# A minibinder against a DUF4968 domain-containing protein

The target is a DUF4968 domain-containing protein from Bacteroidota, and the sequence used here may be a single domain of it. The site lies across several beta strands and their adjoining loops, where hydrophobic side chains sit beside a pair of arginines.

Target sequence: MSNSLRLRFVTDSCLLVVKKNGKMVVLYTPFRVLTIVPVEGLTIHTQVYVDAVFHHQQYKLCFLINGKLYPYNYFQINVSF

The starting design is a 69-residue minibinder: QIIENASEEELRDIVRDFIDIMLLPGAKKRSREENKKYIREQLEEILREMGYSEKLVEKALKIFEEVFN

All structures and binding effects described here are inferred by computation rather than observed in experiments.

At the start, binder helix 1 lays F18, I21 and L24 over a patch formed by target L16, M24 and V26. Helix 2 contributes Y38, Q42, E45, I46, E49 and M50, mostly around target R6 and R8. Every replacement is in the binder, and each design is made from the running best and compared with it.

## Helix 2 at target R8 and F9

Y38F+Q42R is far inferior to the starting design by the score, and yields no reliable bound arrangement. Binder Y38 originally hydrogen-bonds to the backbone of target F9, and binder Q42 to target R8. Phenylalanine lacks the hydroxyl for the first bond, while arginine would bring like charges together at the second. Either could be responsible.

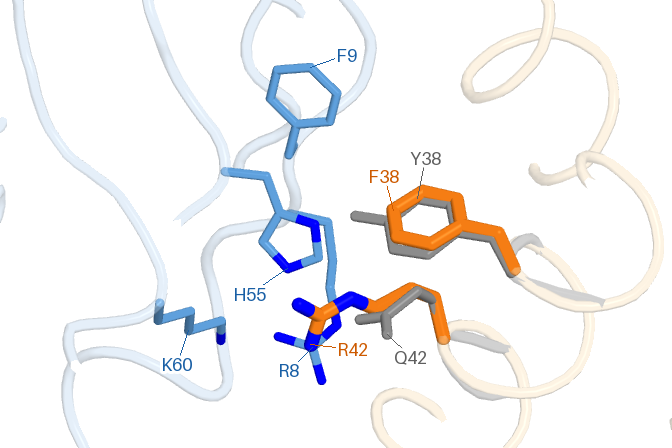
Y38F+Q42R is laid onto the earlier pose near target R8, F9 and H55, with old side chains gray, new ones orange and target residues blue. In every panel, a dashed line is a polar contact in that particular model; the text counts only contacts that most of the models share.

## The two flanks of the site

L24H, in helix 1, leaves predicted binding about the same. The leucine rests on target V26, whereas the histidine meets target V10, T11, C14 and Y28, and binder I46 loses touch with target R8. Reaching more residues brings no net gain here, so the starting design is kept.

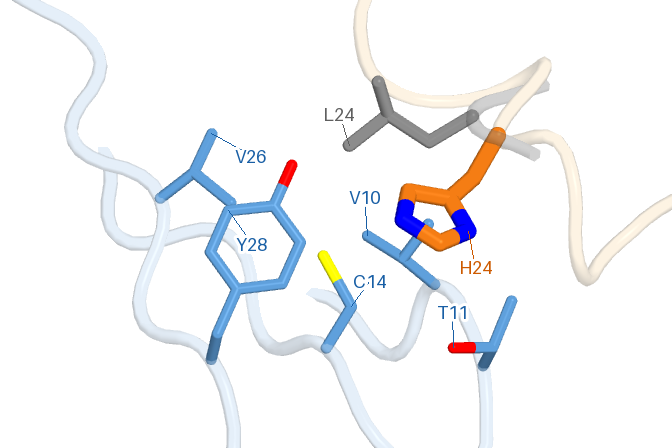
L24H is shown with target V10, T11, C14, V26 and Y28.

E49W, in helix 2, is predicted to strengthen binding and becomes the running best. The glutamate lies against target R6 alone, while the tryptophan covers target S4, L5, R6, V18, K19 and K20. Binder E45 also gains a salt bridge to target R6. The broad indole probably suits this surface because it can lie across both valine and the aliphatic stems of arginine and lysine.

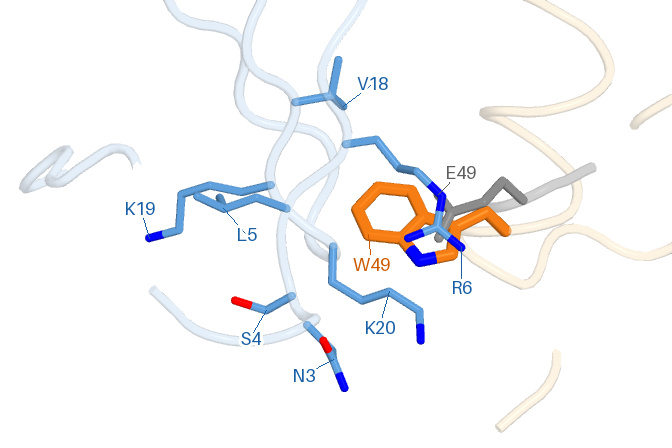
E49W is shown with target S4, L5, R6, V18, K19 and K20.

With L24K+R30M, the design is far superior by the score, and both replacements are carried forward. Binder L24, which by now touches target V10, gives way to a lysine that leans on target V26 and hydrogen-bonds to target Y28. In the binder's loop, M30 keeps the arginine's contact with target F9 but gives up its bond to the backbone of target V10. Nearby, binder A27 and K28 gain hydrogen bonds to the backbones of target D12 and V10, respectively. A better-seated loop may explain the gain, though neither replacement can be credited alone.

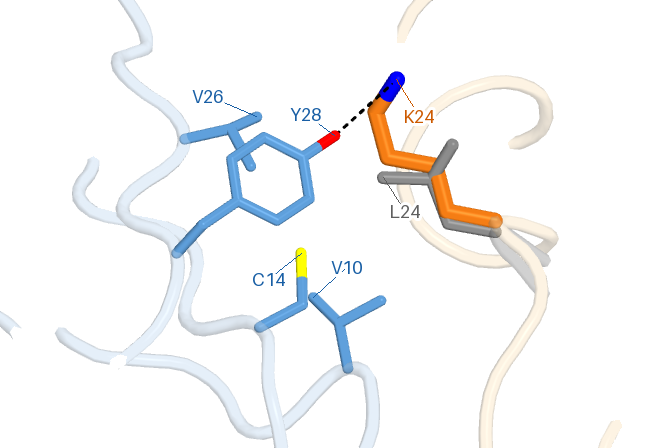
L24K is shown with target V10, C14, V26 and Y28.

## The hydrophobic center and the binder's loop

I46L is predicted to weaken binding and is set aside. On helix 2, the isoleucine sits against target R8 and V18. Leucine keeps the valine contact but shifts to target R6, and binder M50 parts from target G22. Since the two side chains are isomers, the position of the branch seems to matter.

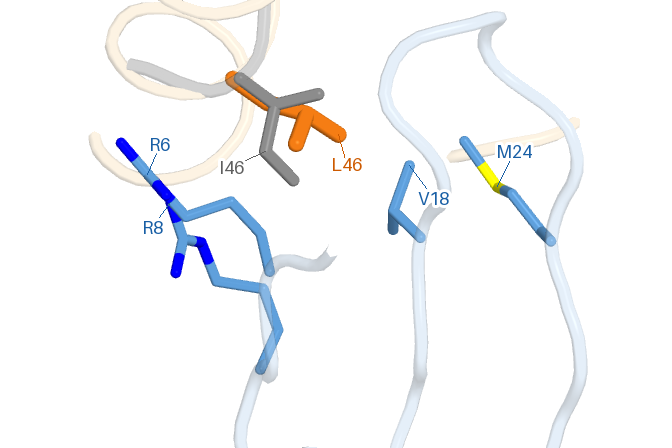
I46L is shown with target R6, R8, V18 and M24.

The score places F18L+K29Y far below the running best, with no dependable placement on the target. Binder F18 had covered target L16 and M24, while K29, in the binder's loop, had no lasting partner. The smaller leucine might cover less of the patch, but this pair cannot show which replacement is at fault.

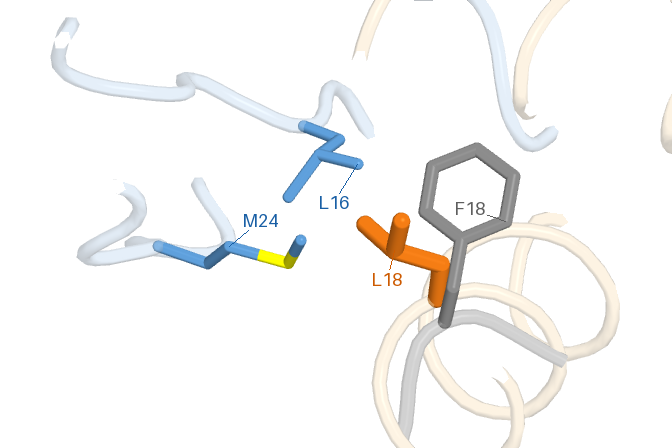
F18L is overlaid on the earlier pose beside target L16 and M24.

I21N+P25N is predicted to weaken binding greatly, and the bound geometry becomes uncertain. In helix 1, I21 had spanned target L16, M24 and V26, while P25 only grazed target T11. A polar amide is a plausible mismatch for that hydrophobic patch, although losing the proline may also contribute.

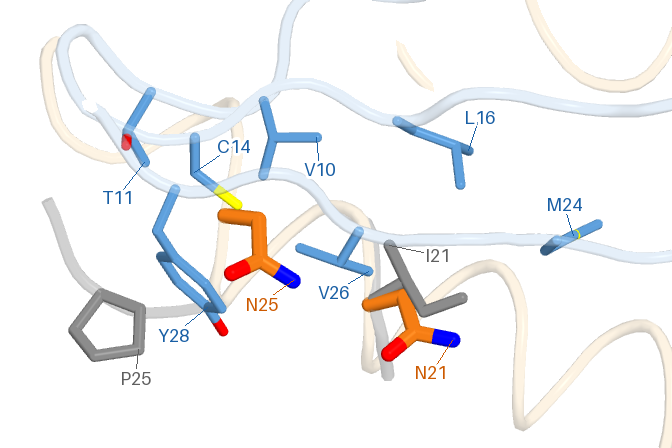
I21N+P25N is overlaid on the earlier pose near target T11, L16, M24 and V26.

K29Y on its own is far inferior by the score. Neither lysine nor tyrosine holds a steady contact with the target, yet neighboring binder K28 loses its packing against target F9 and V10 and its hydrogen bond to the latter's backbone. The effect appears indirect, perhaps through loop shape. It also means that F18L need not have caused the earlier pair's decline.

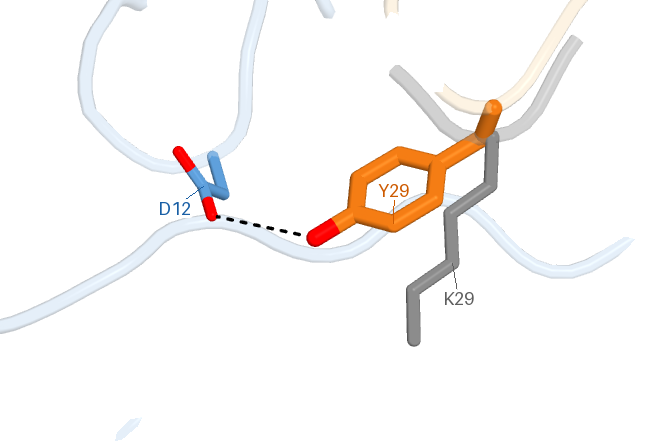
K29Y is shown with target D12.

For E45R+I46Y+M50L, all in helix 2, the prediction is much weaker binding, without a trustworthy complex. Binder E45 had formed a salt bridge to target R8, I46 had touched target R8 and V18, and M50 had met target G22. Charge reversal beside an arginine and crowding by the tyrosine are both possible causes.

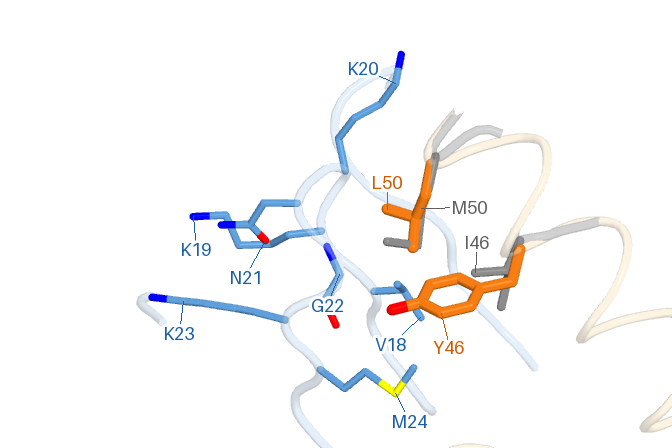
I46Y+M50L is overlaid on the earlier pose near target V18, K20, G22 and M24.

## The end of helix 1 and the contacts on either side

G26S is far inferior by the score. The glycine, near the end of helix 1, only brushes target T11, and serine finds no stable partner. Binder A27 loses its backbone bond to target D12, while binder K28 loses its packing on target F9 and its bond to target V10. Glycine may allow a turn or close approach that a side chain obstructs.

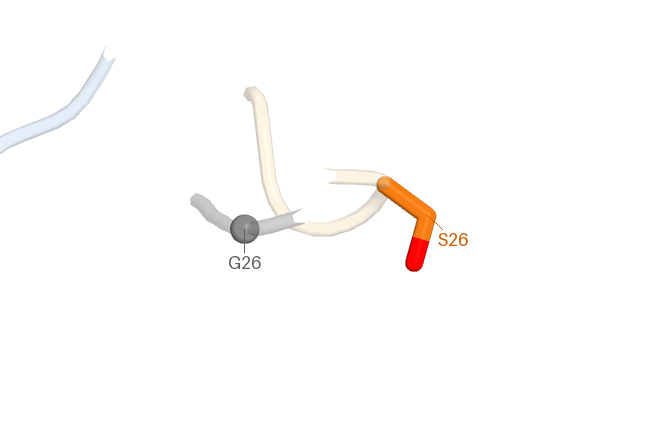
G26S is shown with the old binder laid onto the new pose and no target residue near enough to draw.

At the preceding position, P25H is predicted to weaken binding sharply. The proline makes only glancing contact with target T11, yet the histidine design cannot be placed with confidence. The contacts do not explain so large a loss.

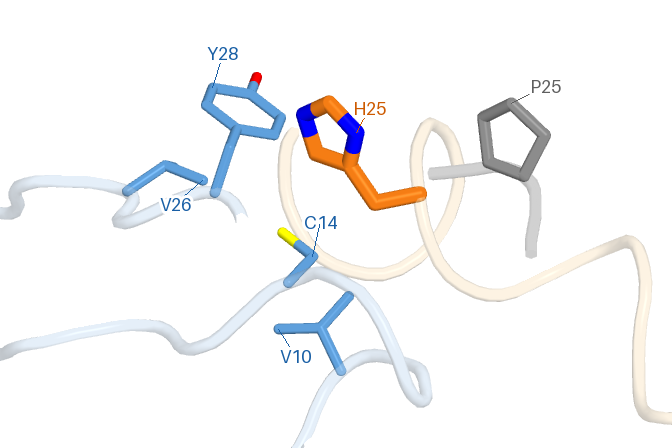
P25H is shown with target V10, C14, V26 and Y28.

P25H+I46L is likewise far inferior by the score and has no reliable pose. It alters both the end of helix 1 and the helix 2 contact with target R8 and V18. Each replacement is unfavorable alone, and combining them brings no rescue.

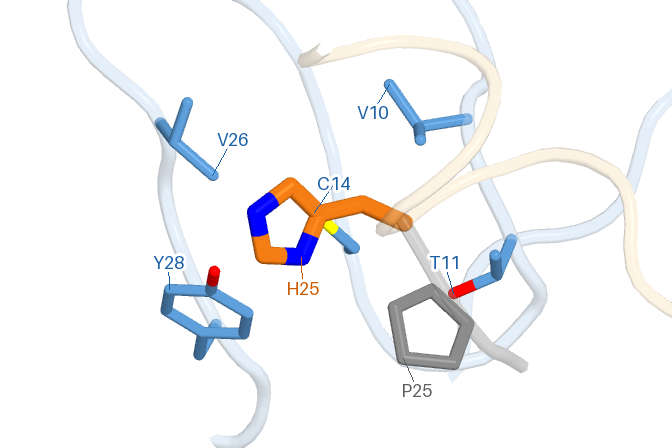
P25H is overlaid on the earlier pose near target V10, T11, C14 and Y28.

A27V+K28A+E45M is expected to weaken binding greatly, and leaves the binder's position unresolved. Binder A27 had bonded to the backbone of target D12, K28 had engaged target F9 and V10, and E45 had paired with target R8. Valine adds bulk at a close approach, alanine removes most of the lysine side chain, and methionine cannot form a salt bridge. Their separate costs are unknown.

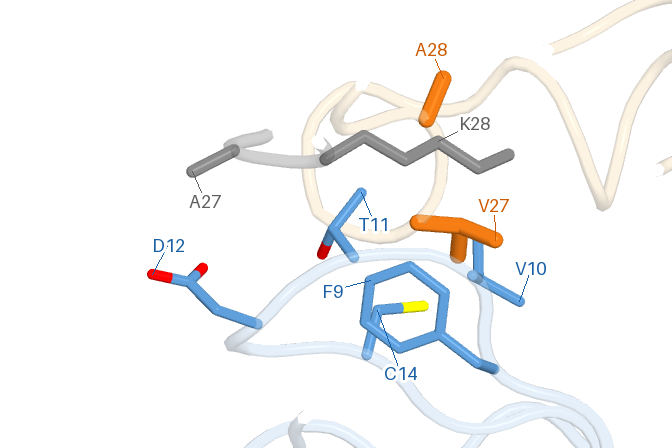
A27V+K28A is overlaid on the earlier pose near target F9, V10, T11 and D12.

By the score, M30D+Q42N+W49Y is far inferior, again with no convincing complex. Aspartate puts a charge where binder M30 lay on target F9. Asparagine may be too short to keep the bond from binder Q42 to target R8, and tyrosine offers less surface than binder W49 spread around target R6 and V18. Any of these could matter.

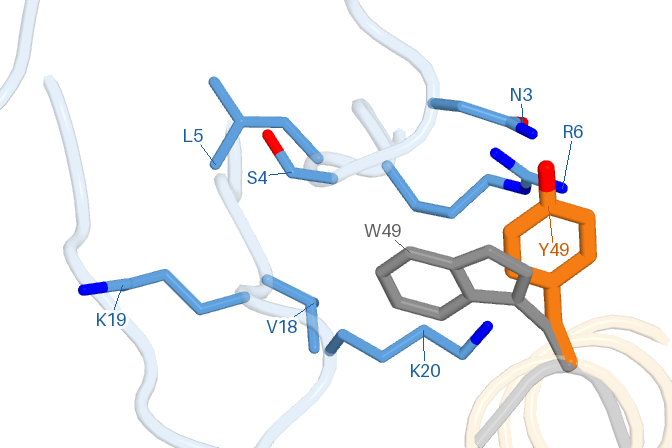
W49Y is overlaid on the earlier pose near target S4, R6, V18 and K20.

P25V+Q42M is also predicted to weaken binding greatly, and no clear bound geometry emerges. Methionine cannot reproduce the glutamine's hydrogen bond to target R8, and valine removes the proline's backbone restraint near target T11. The two effects are not separated.

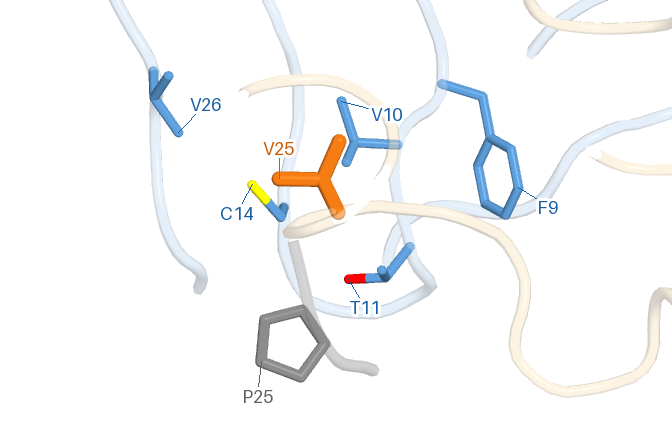
P25V is overlaid on the earlier pose near target V10, T11, C14 and V26.

G26A proves far inferior by the score. The glycine's faint touch on target T11 gives way to no steady contact. Binder I46 and W49 gain interactions with target R6 and K20, but binder K24, A27 and K28 lose theirs with target V26, D12 and F9, respectively. Alanine and serine break the same backbone bond, which suggests that even a small side chain disturbs this turn.

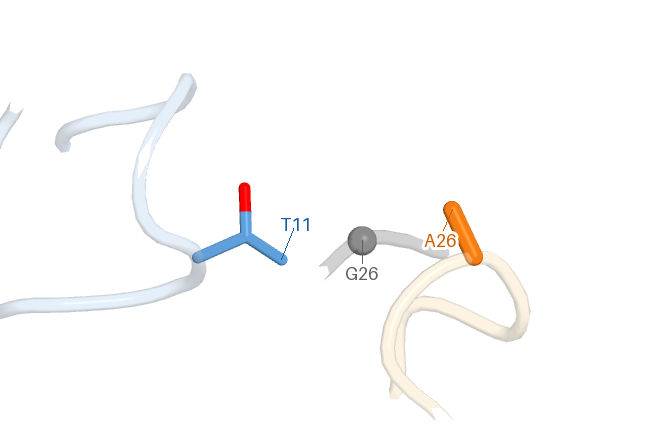
G26A is shown with target T11.

F18L+P25H+M30R is superior by the score and becomes the running best. Binder L18 keeps target M24 but no longer reaches target L16. Where proline skimmed target T11, binder H25 nestles against target V10, C14 and Y28 and hydrogen-bonds to that tyrosine. The restored binder R30 trades packing on target F9 for a bond to the backbone of target V10.

The surroundings shift as well. Binder M22 meets target V10, and binder K29 touches target T11 and forms a salt bridge with target D12. Binder K24, A27 and K28 lose their respective links to target V26, D12 and F9. Since P25H alone is strongly unfavorable, one or both of its companions probably permit an arrangement that accommodates the ring.

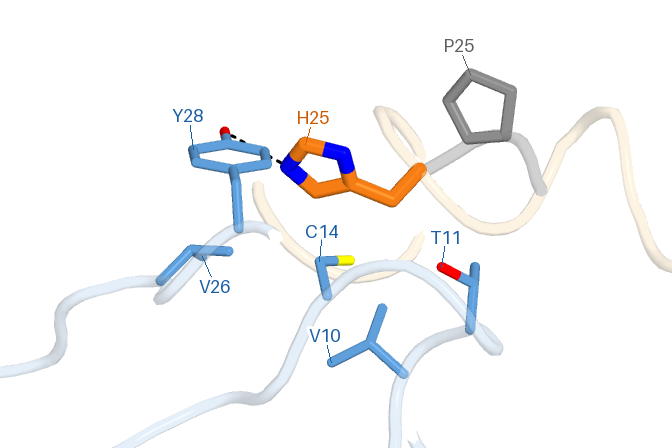
P25H is shown with target V10, T11, C14, V26 and Y28.

The reversal H25P is predicted to weaken binding greatly, and the design no longer settles into a credible pose. Proline cannot supply the histidine's hydrogen bond to target Y28 or its flat surface against target V10 and C14. This single replacement shows that the running best relies on H25, so the preferred residue here depends on the rest of the binder.

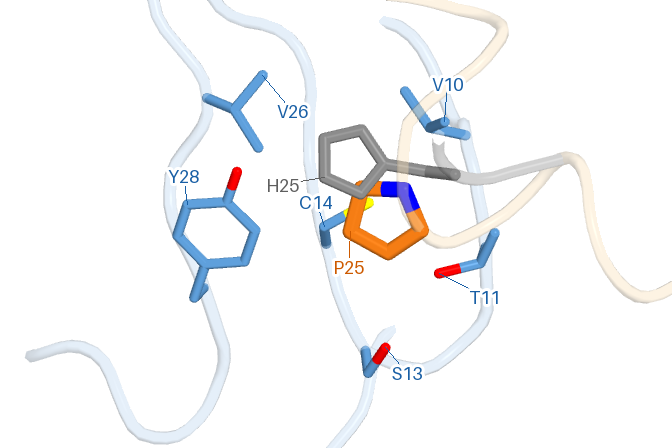
H25P is overlaid on the earlier pose near target V10, T11, C14 and Y28.

## Helix 2 and the target loop around K20

Q42Y+W49F+M50Y is far inferior by the score, and its placement is uncertain. Binder Q42 had hydrogen-bonded to target R8, W49 had combined broad packing with a backbone hydrogen bond involving target K20, and M50 had followed target K20, N21 and G22. The tyrosines may be too bulky and the phenylalanine too small, but no single cause is isolated.

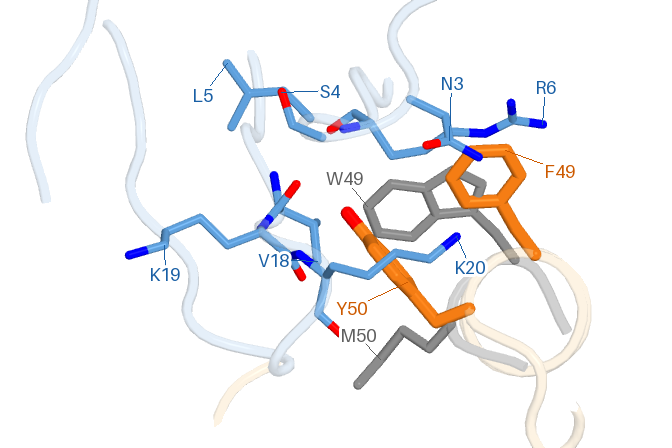
W49F+M50Y is overlaid on the earlier pose near target S4, R6, V18 and K20.

## The whole interface

The best design overall carries F18L+L24K+P25H+E49W, with position 30 back at its original arginine. It is far superior to the start by the score, and its interface is predicted with confidence.

Final sequence: QIIENASEEELRDIVRDLIDIMLKHGAKKRSREENKKYIREQLEEILRWMGYSEKLVEKALKIFEEVFN

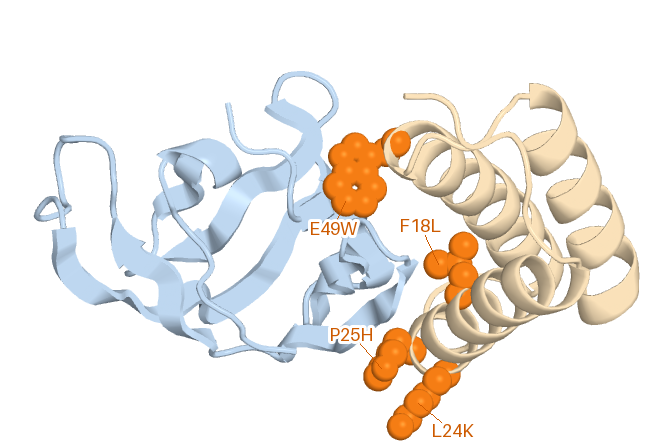
The final complex is shown with the target pale blue, the binder pale orange and the side chains that differ from the start as orange spheres.

On binder helix 2, the predictions favor a broad aromatic residue, tryptophan, at 49 and isoleucine over leucine at 46. The best design also keeps hydrogen-bonding side chains at 38 and 42, an acid at 45 facing target R6 and R8, and a flexible methionine at 50, although these are only ever replaced in combination.

On helix 1, the favored design places hydrophobic residues at 18, 21 and 22 over the target's strands. Histidine at 25 engages target Y28, and is favored in the company of binder L18 and R30. In the loop, basic residues at 29 and 30 reach target D12 and the backbone of target V10. Lysine stays at 24, though its own contribution is unresolved.

The predictions argue against tyrosine at binder position 29 and against adding a side chain to binder G26, at least in the designs where these are tested. Less directly, they discourage positive charge opposite target R8 and a polar residue at binder position 21. Around the end of helix 1, they favor particular combinations of residues, so a replacement there is best judged together with its neighbors.